Changes to a minibinder against a class II aldolase/adducin domain protein

The target is a class II aldolase/adducin N-terminal domain-containing protein from Pseudomonadota.

Target sequence: MTYESERRQVVDLCLQLSHRGFFAGTGGNIMLRIDAELVAVTPSATDYLTMQPQDVCVLRLADLSPVAGDRTPSVETGLHAQVLTRRPDVVCSIHTHQPVASALALIGRPLAVPQALHGLLGAQVPVVGYAPSGSGWLARKLARTLRPDLNAYLMRNHGILCCGRGVREAMSAVSALEQIAREQLLNGIRARAIANPPGREGLTQLAQSLSSEQSV

Starting binder sequence: MESESERVVDSASAYIYDEESDDDEEVQVTPRLTKSGRVKAYRRDDDGNEKLLFGKLKFLIAIAILVFNNN

Folding the sequences together gives this model.
Amino acid sequence: MTYESERRQVVDLCLQLSHRGFFAGTGGNIMLRIDAELVAVTPSATDYLTMQPQDVCVLRLADLSPVAGDRTPSVETGLHAQVLTRRPDVVCSIHTHQPVASALALIGRPLAVPQALHGLLGAQVPVVGYAPSGSGWLARKLARTLRPDLNAYLMRNHGILCCGRGVREAMSAVSALEQIAREQLLNGIRARAIANPPGREGLTQLAQSLSSEQSV
Amino acid sequence: MESESERVVDSASAYIYDEESDDDEEVQVTPRLTKSGRVKAYRRDDDGNEKLLFGKLKFLIAIAILVFNNN
Repeated sequence: MTYESERRQVVDLCLQLSHRGFFAGTGGNIMLRIDAELVAVTPSATDYLTMQPQDVCVLRLADLSPVAGDRTPSVETGLHAQVLTRRPDVVCSIHTHQPVASALALIGRPLAVPQALHGLLGAQVPVVGYAPSGSGWLARKLARTLRPDLNAYLMRNHGILCCGRGVREAMSAVSALEQIAREQLLNGIRARAIANPPGREGLTQLAQSLSSEQSV
Repeated sequence: MESESERVVDSASAYIYDEESDDDEEVQVTPRLTKSGRVKAYRRDDDGNEKLLFGKLKFLIAIAILVFNNN
């Protein structure tokens, strides 16, 4: 099998993200750079829990023409192609529907990044404006938002995208993004409790409940 | 309200694109917080009827609307 190592890495990442609840069935997708010309990308309409390395598509980055694999590539292949084309340093691009970051993406709230995470994520997490799923409009809006020092993006109504110069860095960005999204939500609950005395007791209980879910 | 702990003590409203619909039309979502800390979110249809939304993502969206889109 050609490009077995890279295709197997994509399968492994999909399993990890699925087990964390960050993919929902065929939701979310991954592109991995093989070399300057070629990429591996998740297929469309495929159960990631049973996906095999030969199901992973190999394409030319420049025109997305097929090189290996018999499956149709993800409908969001163009999204990742914008990232890898504009960021030659990026090896791995990951799109998820992870819960807390996706909720913040839906309301269009950009995230500030703590100083300790600037090296991993950059100084901010911007919001890519709304576009229909799988459309060329989303990829173009992402392209206009991309910056060489920003590795995490909220996509309005459409989850998130993280990237890294390796598989480990991209996965760390996914994890860190969910962590900071959770902290922003908790801080928002606490701030509203101060500003809304009738709701304070309920909001305090809500914050306590969400804080106890941090282990995954 | 059935009891004091179930009394609604906070609410908000926002229009969002429904992720589970093939339509790209916005829907109005109204989260309501009880005194005990329960959050329920309601979607209003075109006839004015409210339907309760379920699921972890809908719960988190409701909280985000409540705390960041207050009126």

All structures and binding effects described here come from computation, not measurement.

1. With F59->Y, the binder was predicted to hold the target much as before. F59, on the binder's helix, only grazed the target's L206 and L210, and tyrosine did the same. At the margin of this hydrophobic patch, an added hydroxyl apparently had little to gain or disturb. The starting design remained the baseline.

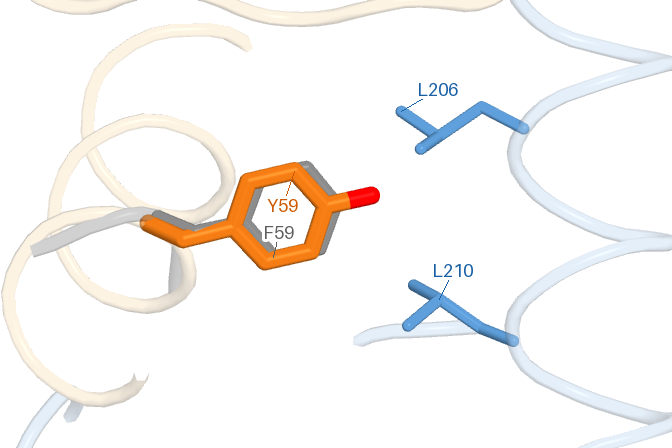
Close-up of F59->Y with target L206 and L210; in all close-ups the old side chain is gray, the new one orange and the target's residues blue. Only one of the repeated predictions is pictured each time, with dashes for its possible hydrogen bonds; the description keeps to bonds found in a majority of the models.

2. The D10->S + S36->N mutant received a computed verdict of detrimental. D10, on the binder's first strand, had formed a salt bridge with target R192 and a hydrogen bond to target N196. Serine, shorter and uncharged, merely brushed N196. Binder loop position 36 stayed at the fringe of target G202 and Q205 with either residue. Losing the carboxylate was the likelier cause, though the changes were not tested separately.

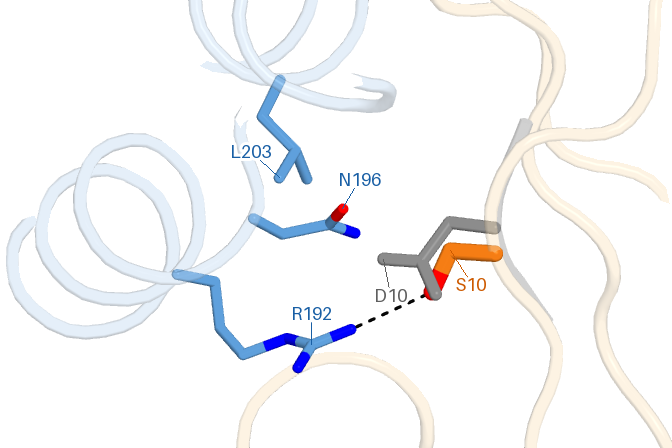
Close-up of D10->S with target R192, N196 and L203.

3. V67->A was predicted to favor complex formation. V67, near the end of the binder's helix, had rested against target G188, I189 and R192. Alanine kept G188 and I189 and gave up R192, while binder L57 picked up target L106 and binder V9 lost target P198. A glycine on a target helix lets a partner approach closely, and a lone methyl probably suited that spot better than branched valine. This mutant became the baseline.

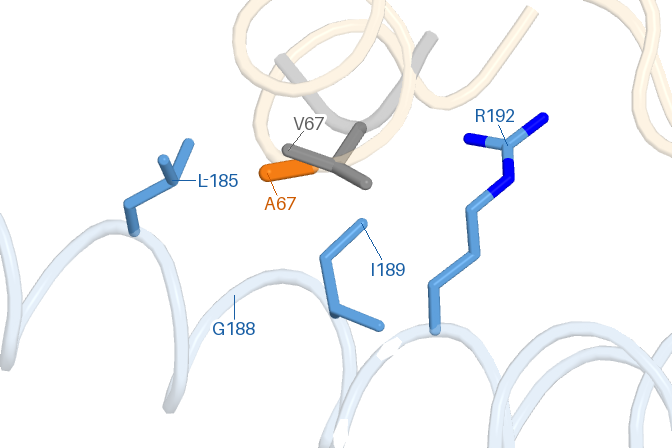
Close-up of V67->A with target L185, G188, I189 and R192.

4. The Y15->L mutant's affinity was estimated to be close to the baseline's. On the binder's first strand, tyrosine and leucine alike made only glancing contact with target R156, so the aromatic ring seemed to contribute little. Binder I63 gained a contact with target L210 to no evident benefit, and the change was not kept.

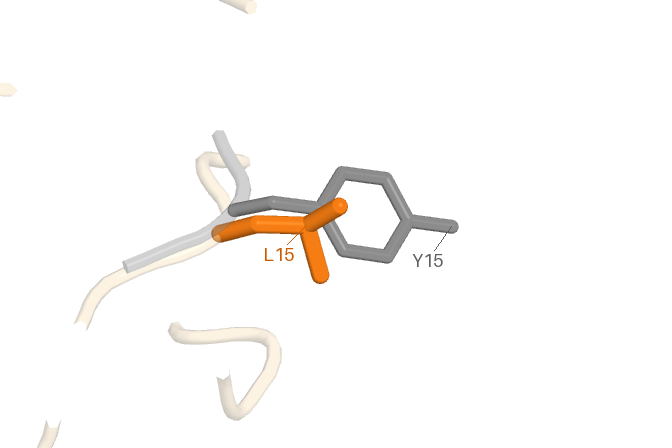
Close-up of Y15->L, with no target residue near enough to be drawn.

5. K56->Q + A64->L amounted to a predicted setback. On the binder's helix, K56 had lain against target P99, and glutamine made no lasting contact. A64 had touched only target I107, whereas leucine also reached A103, L104 and L185. Meanwhile, binder F68 lost target L185. The leucine may have crowded its neighbor in that hydrophobic patch, but the lost lysine contact could also have mattered.

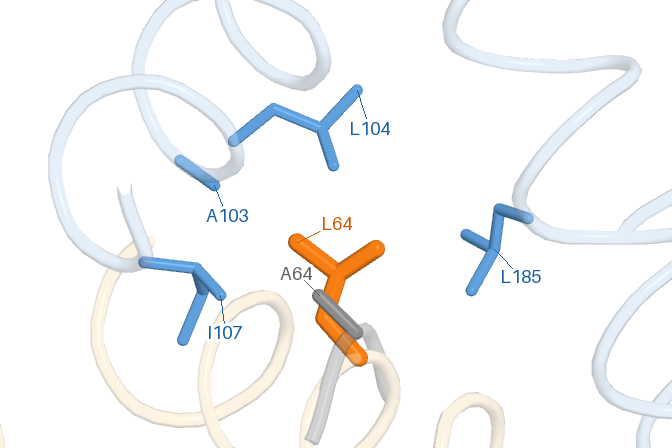
Close-up of A64->L with target A103, L104, I107 and L185.

6. With I16->V, the modelled binder held the target about as well as before. I16, on the binder's first strand, had skimmed target L106 and I107, and valine settled against L106. Both side chains are hydrophobic and branched near the backbone, which suits a strand, and one carbon fewer seemed to matter little. The baseline stood.

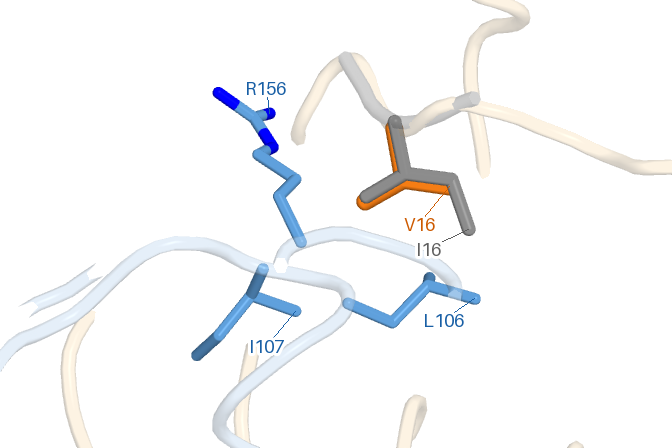
Close-up of I16->V with target L106, I107 and R156.

7. The computed verdict on S11->E was inconsequential. This residue of the binder's first strand hydrogen-bonded to target R192 through its backbone, which glutamate did just as serine had. The new carboxylate formed no salt bridge with the arginine, plausibly explaining why the charge brought nothing. Serine was retained.

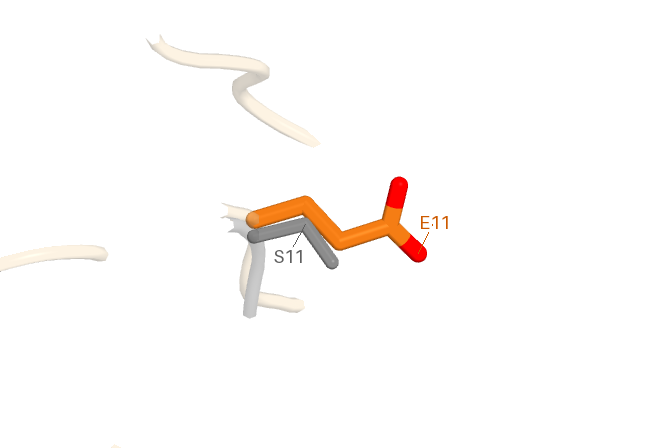
Close-up of S11->E, with no target residue near enough to be drawn.

8. A67->F was predicted to disfavor complex formation strongly. The ring kept alanine's contacts with target G188 and I189 and extended to R192 and L203, but the binder's first strand paid for it. V9 lost target G199, D10 its hydrogen bond to target N196, and S11 its backbone bond to target R192. The bulk probably pried that strand away, in keeping with alanine's earlier advantage over valine.

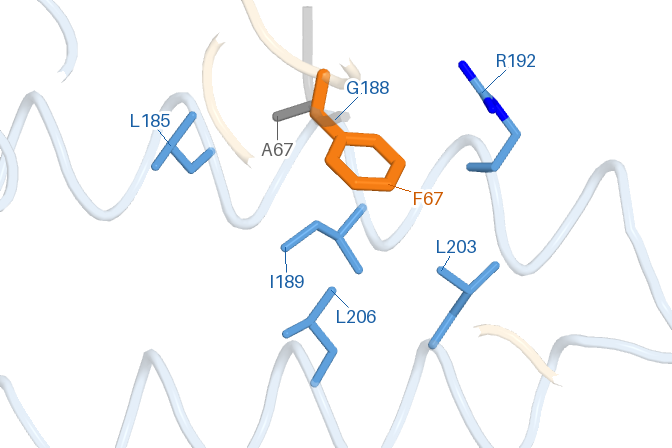
Close-up of A67->F with target L185, G188, I189, R192, L203 and L206.

9. The estimated affinity of L57->P + L60->F was near that of the baseline. Proline, which tends to disrupt helices, gave up binder L57's contacts with target A103 and L106. One turn along, phenylalanine kept L60's contacts with target P99 and V100 and added L185. Binder I63 and L66 also gained hydrophobic contacts, while binder A64 lost target I107. Gains may have offset losses, and neither change was carried forward.

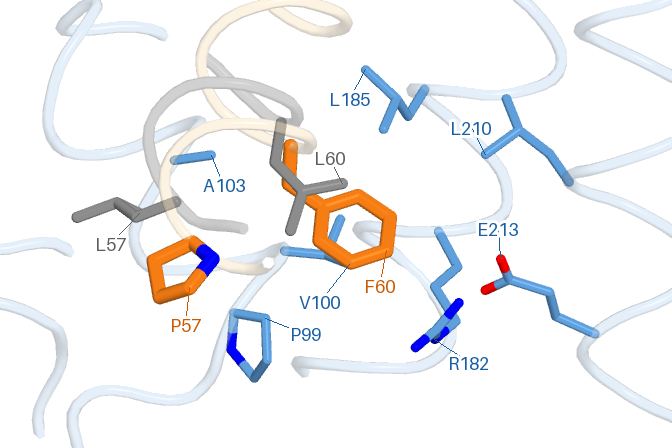
Close-up of L57->P + L60->F with target residues including P99, V100, A103 and L185.

10. G37->A + L57->A came out as a large predicted setback. Binder G37, on the third strand, had sat just within reach of target G202, Q205 and L206, and binder L57 had covered target A103 and L106. The mutant could not be placed reliably on the target, leaving no new contacts to read. Since the proline mutant had tolerated losing L57's contacts, G37 may have been needed for its tiny size or backbone freedom. That mutant also carried F60, however, so the cause remained open.

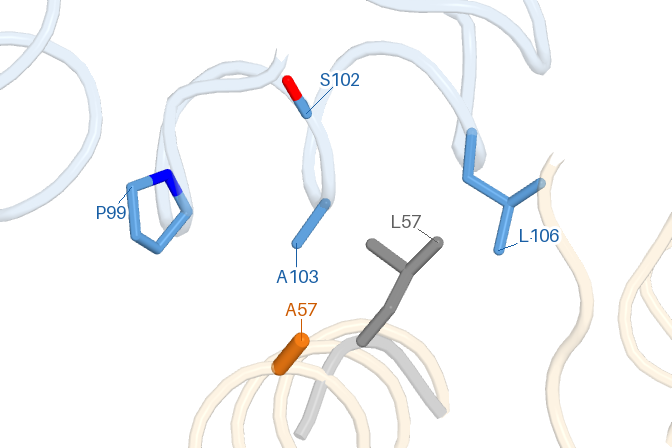
Close-up of L57->A with target P99, S102, A103 and L106.

11. With P31->G + I61->L, the binder was predicted to hold the target more avidly. Position 31, on the binder's second strand, made no sustained target contact as either residue. On the helix, leucine kept I61's contact with target L106 but not A103. Elsewhere, binder Y15 gained a backbone hydrogen bond to target R156, binder I16 and I63 engaged target L106 and L210 respectively, and binder A64 lost target I107. Leucine suits helices better than isoleucine, and removing proline may have relaxed the strand, but neither change could be credited alone. Both joined A67 in the new baseline.

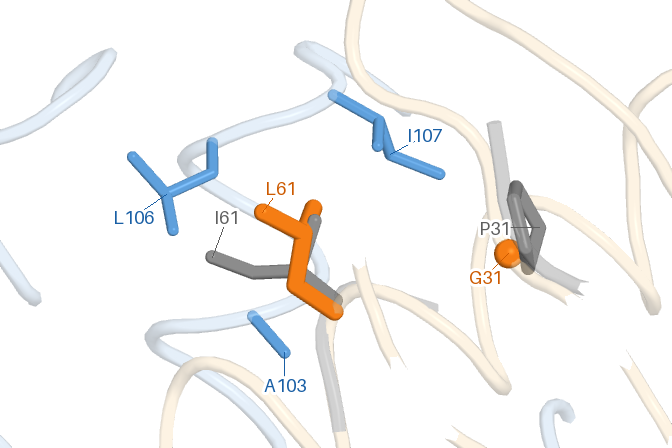
Close-up of P31->G + I61->L with target A103, L106 and I107.

12. E26->L was judged inconsequential for predicted binding. E26, on the binder's second strand, had formed a salt bridge with target R156, and leucine found no stable partner. Salt bridges exposed to water often yield little net energy, which may be why this one was dispensable. The baseline kept its glutamate.

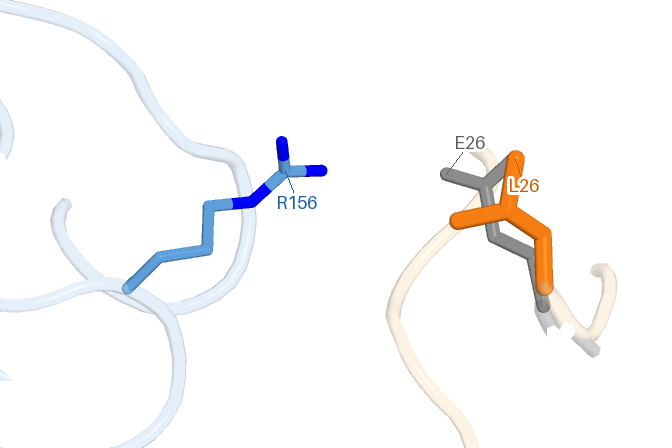
Close-up of E26->L with target R156.

13. D24->Y + F68->Y was expected to disfavor complex formation severely. D24, in a binder loop, had leaned on target Y130, while binder F68 had nestled among target L104, I107, R109 and L185. No trustworthy arrangement of the complex emerged for the mutant. A hydroxyl would be costly to bury in F68's largely hydrophobic pocket, but the bulky ring at position 24 could also have been responsible.

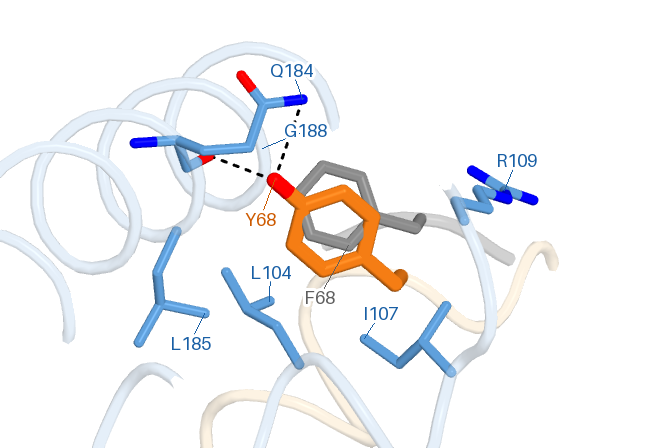
Close-up of F68->Y with target L104, I107, R109, Q184, L185 and G188.

14. S11->E, now made on the baseline carrying G31 and L61, again had an estimated affinity close to its parent's. The binder's backbone hydrogen bond to target R192 persisted, reinforcing the view that this position contributed through its main chain. The change was again left out.

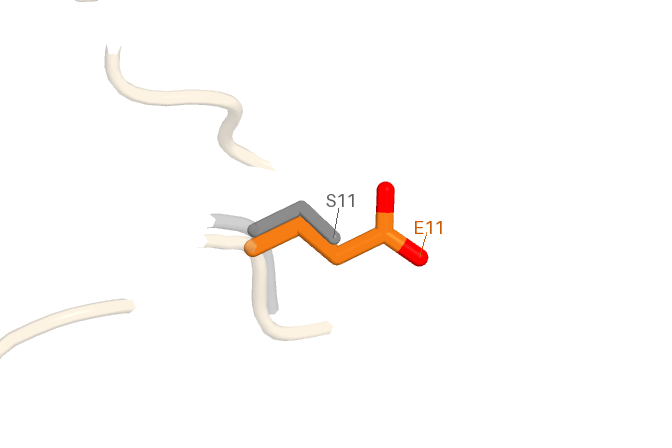
Close-up of S11->E in the later baseline, with no target residue within drawing range.

15. For A67->W + F68->I, the prediction was a major setback. Tryptophan kept alanine's contact with target G188 but lost I189, reaching instead to L104 and L185 and hydrogen-bonding to the backbone of Q184. Isoleucine retained target I107 and R109 but surrendered L104 and L185. The indole thus appeared to take over part of binder F68's pocket, and binder I16 and L57 lost target I107 and S102 respectively. Excess bulk at 67 fitted the earlier results, although losing the ring at 68 may have contributed.

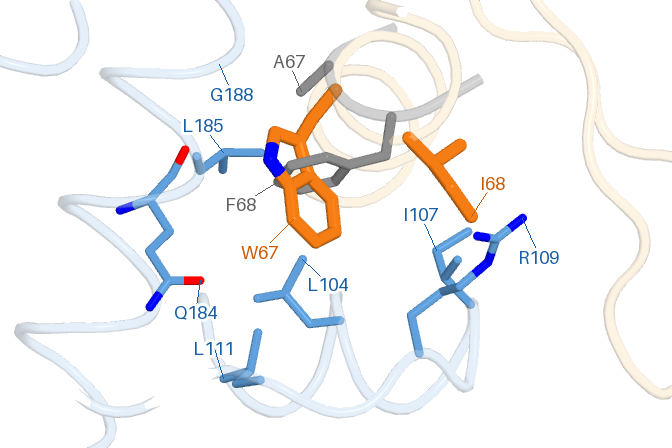
Close-up of A67->W + F68->I with target residues including L104, I107, R109, Q184, L185 and G188.

16. With K35->R + A67->T, the modelled binder held the target less avidly. K35, in a binder loop, had lain along target E201 and made a main-chain hydrogen bond with target G202. Arginine formed a salt bridge with E201 but lost that bond. Threonine touched target G188 and I189 as alanine had, yet binder S11 and Y15 lost their backbone bonds to target R192 and R156, and binder L33 lost target L206. Threonine is branched like valine and may have fitted just as awkwardly, though the arginine could have shared the blame.

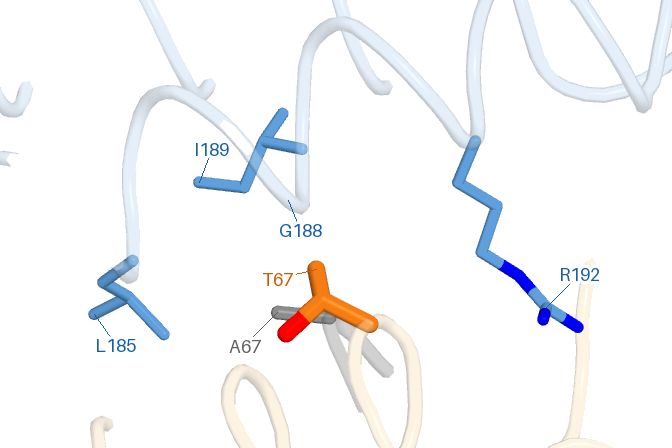
Close-up of A67->T with target L185, G188, I189 and R192.

The best design overall was mutant 11, carrying P31->G + I61->L + V67->A. It was predicted to bind better than the starting design, with a confidently modelled interface.

Final binder sequence: MESESERVVDSASAYIYDEESDDDEEVQVTGRLTKSGRVKAYRRDDDGNEKLLFGKLKFLLAIAILAFNNN

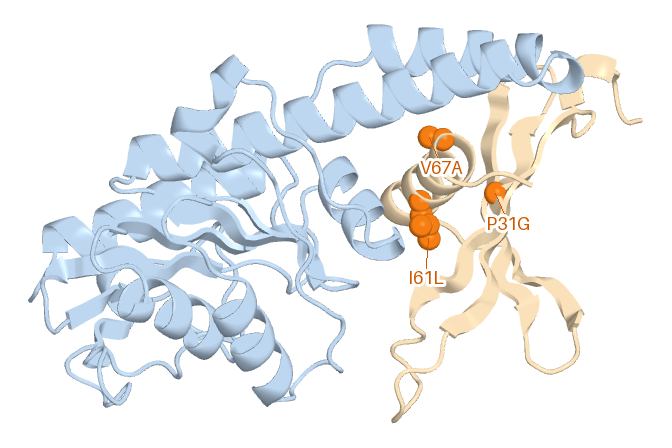
The whole final complex, with the target pale blue, the binder pale orange and side chains that differ from the start as orange spheres.

The predictions favored a binder helix presenting hydrophobic side chains to the target's helices: L57 and L61 at L106, L60 at P99 and V100, I63 at L185, I189, L206 and L210, and F68 among L104, I107, R109 and L185. The clearest preference was for a small residue at binder position 67, opposite target G188 and I189. Alanine did best, and every larger residue fared worse, alone or in a pair.

Beside the helix, the models favored a carboxylate at binder position 10 for target R192 and N196, supported by backbone hydrogen bonds from binder positions 11, 15, 17 and 35 to target R192, R156, N157 and G202 respectively. Binder positions 11, 15, 16, 26 and 59 tolerated the replacements tried.

The main thing to avoid was bulk at position 67, where extra local contacts came with losses elsewhere. On the weaker evidence of paired changes, the predictions also favored keeping the binder's D10, G37, K56, A64 and F68, along with D24 and K35.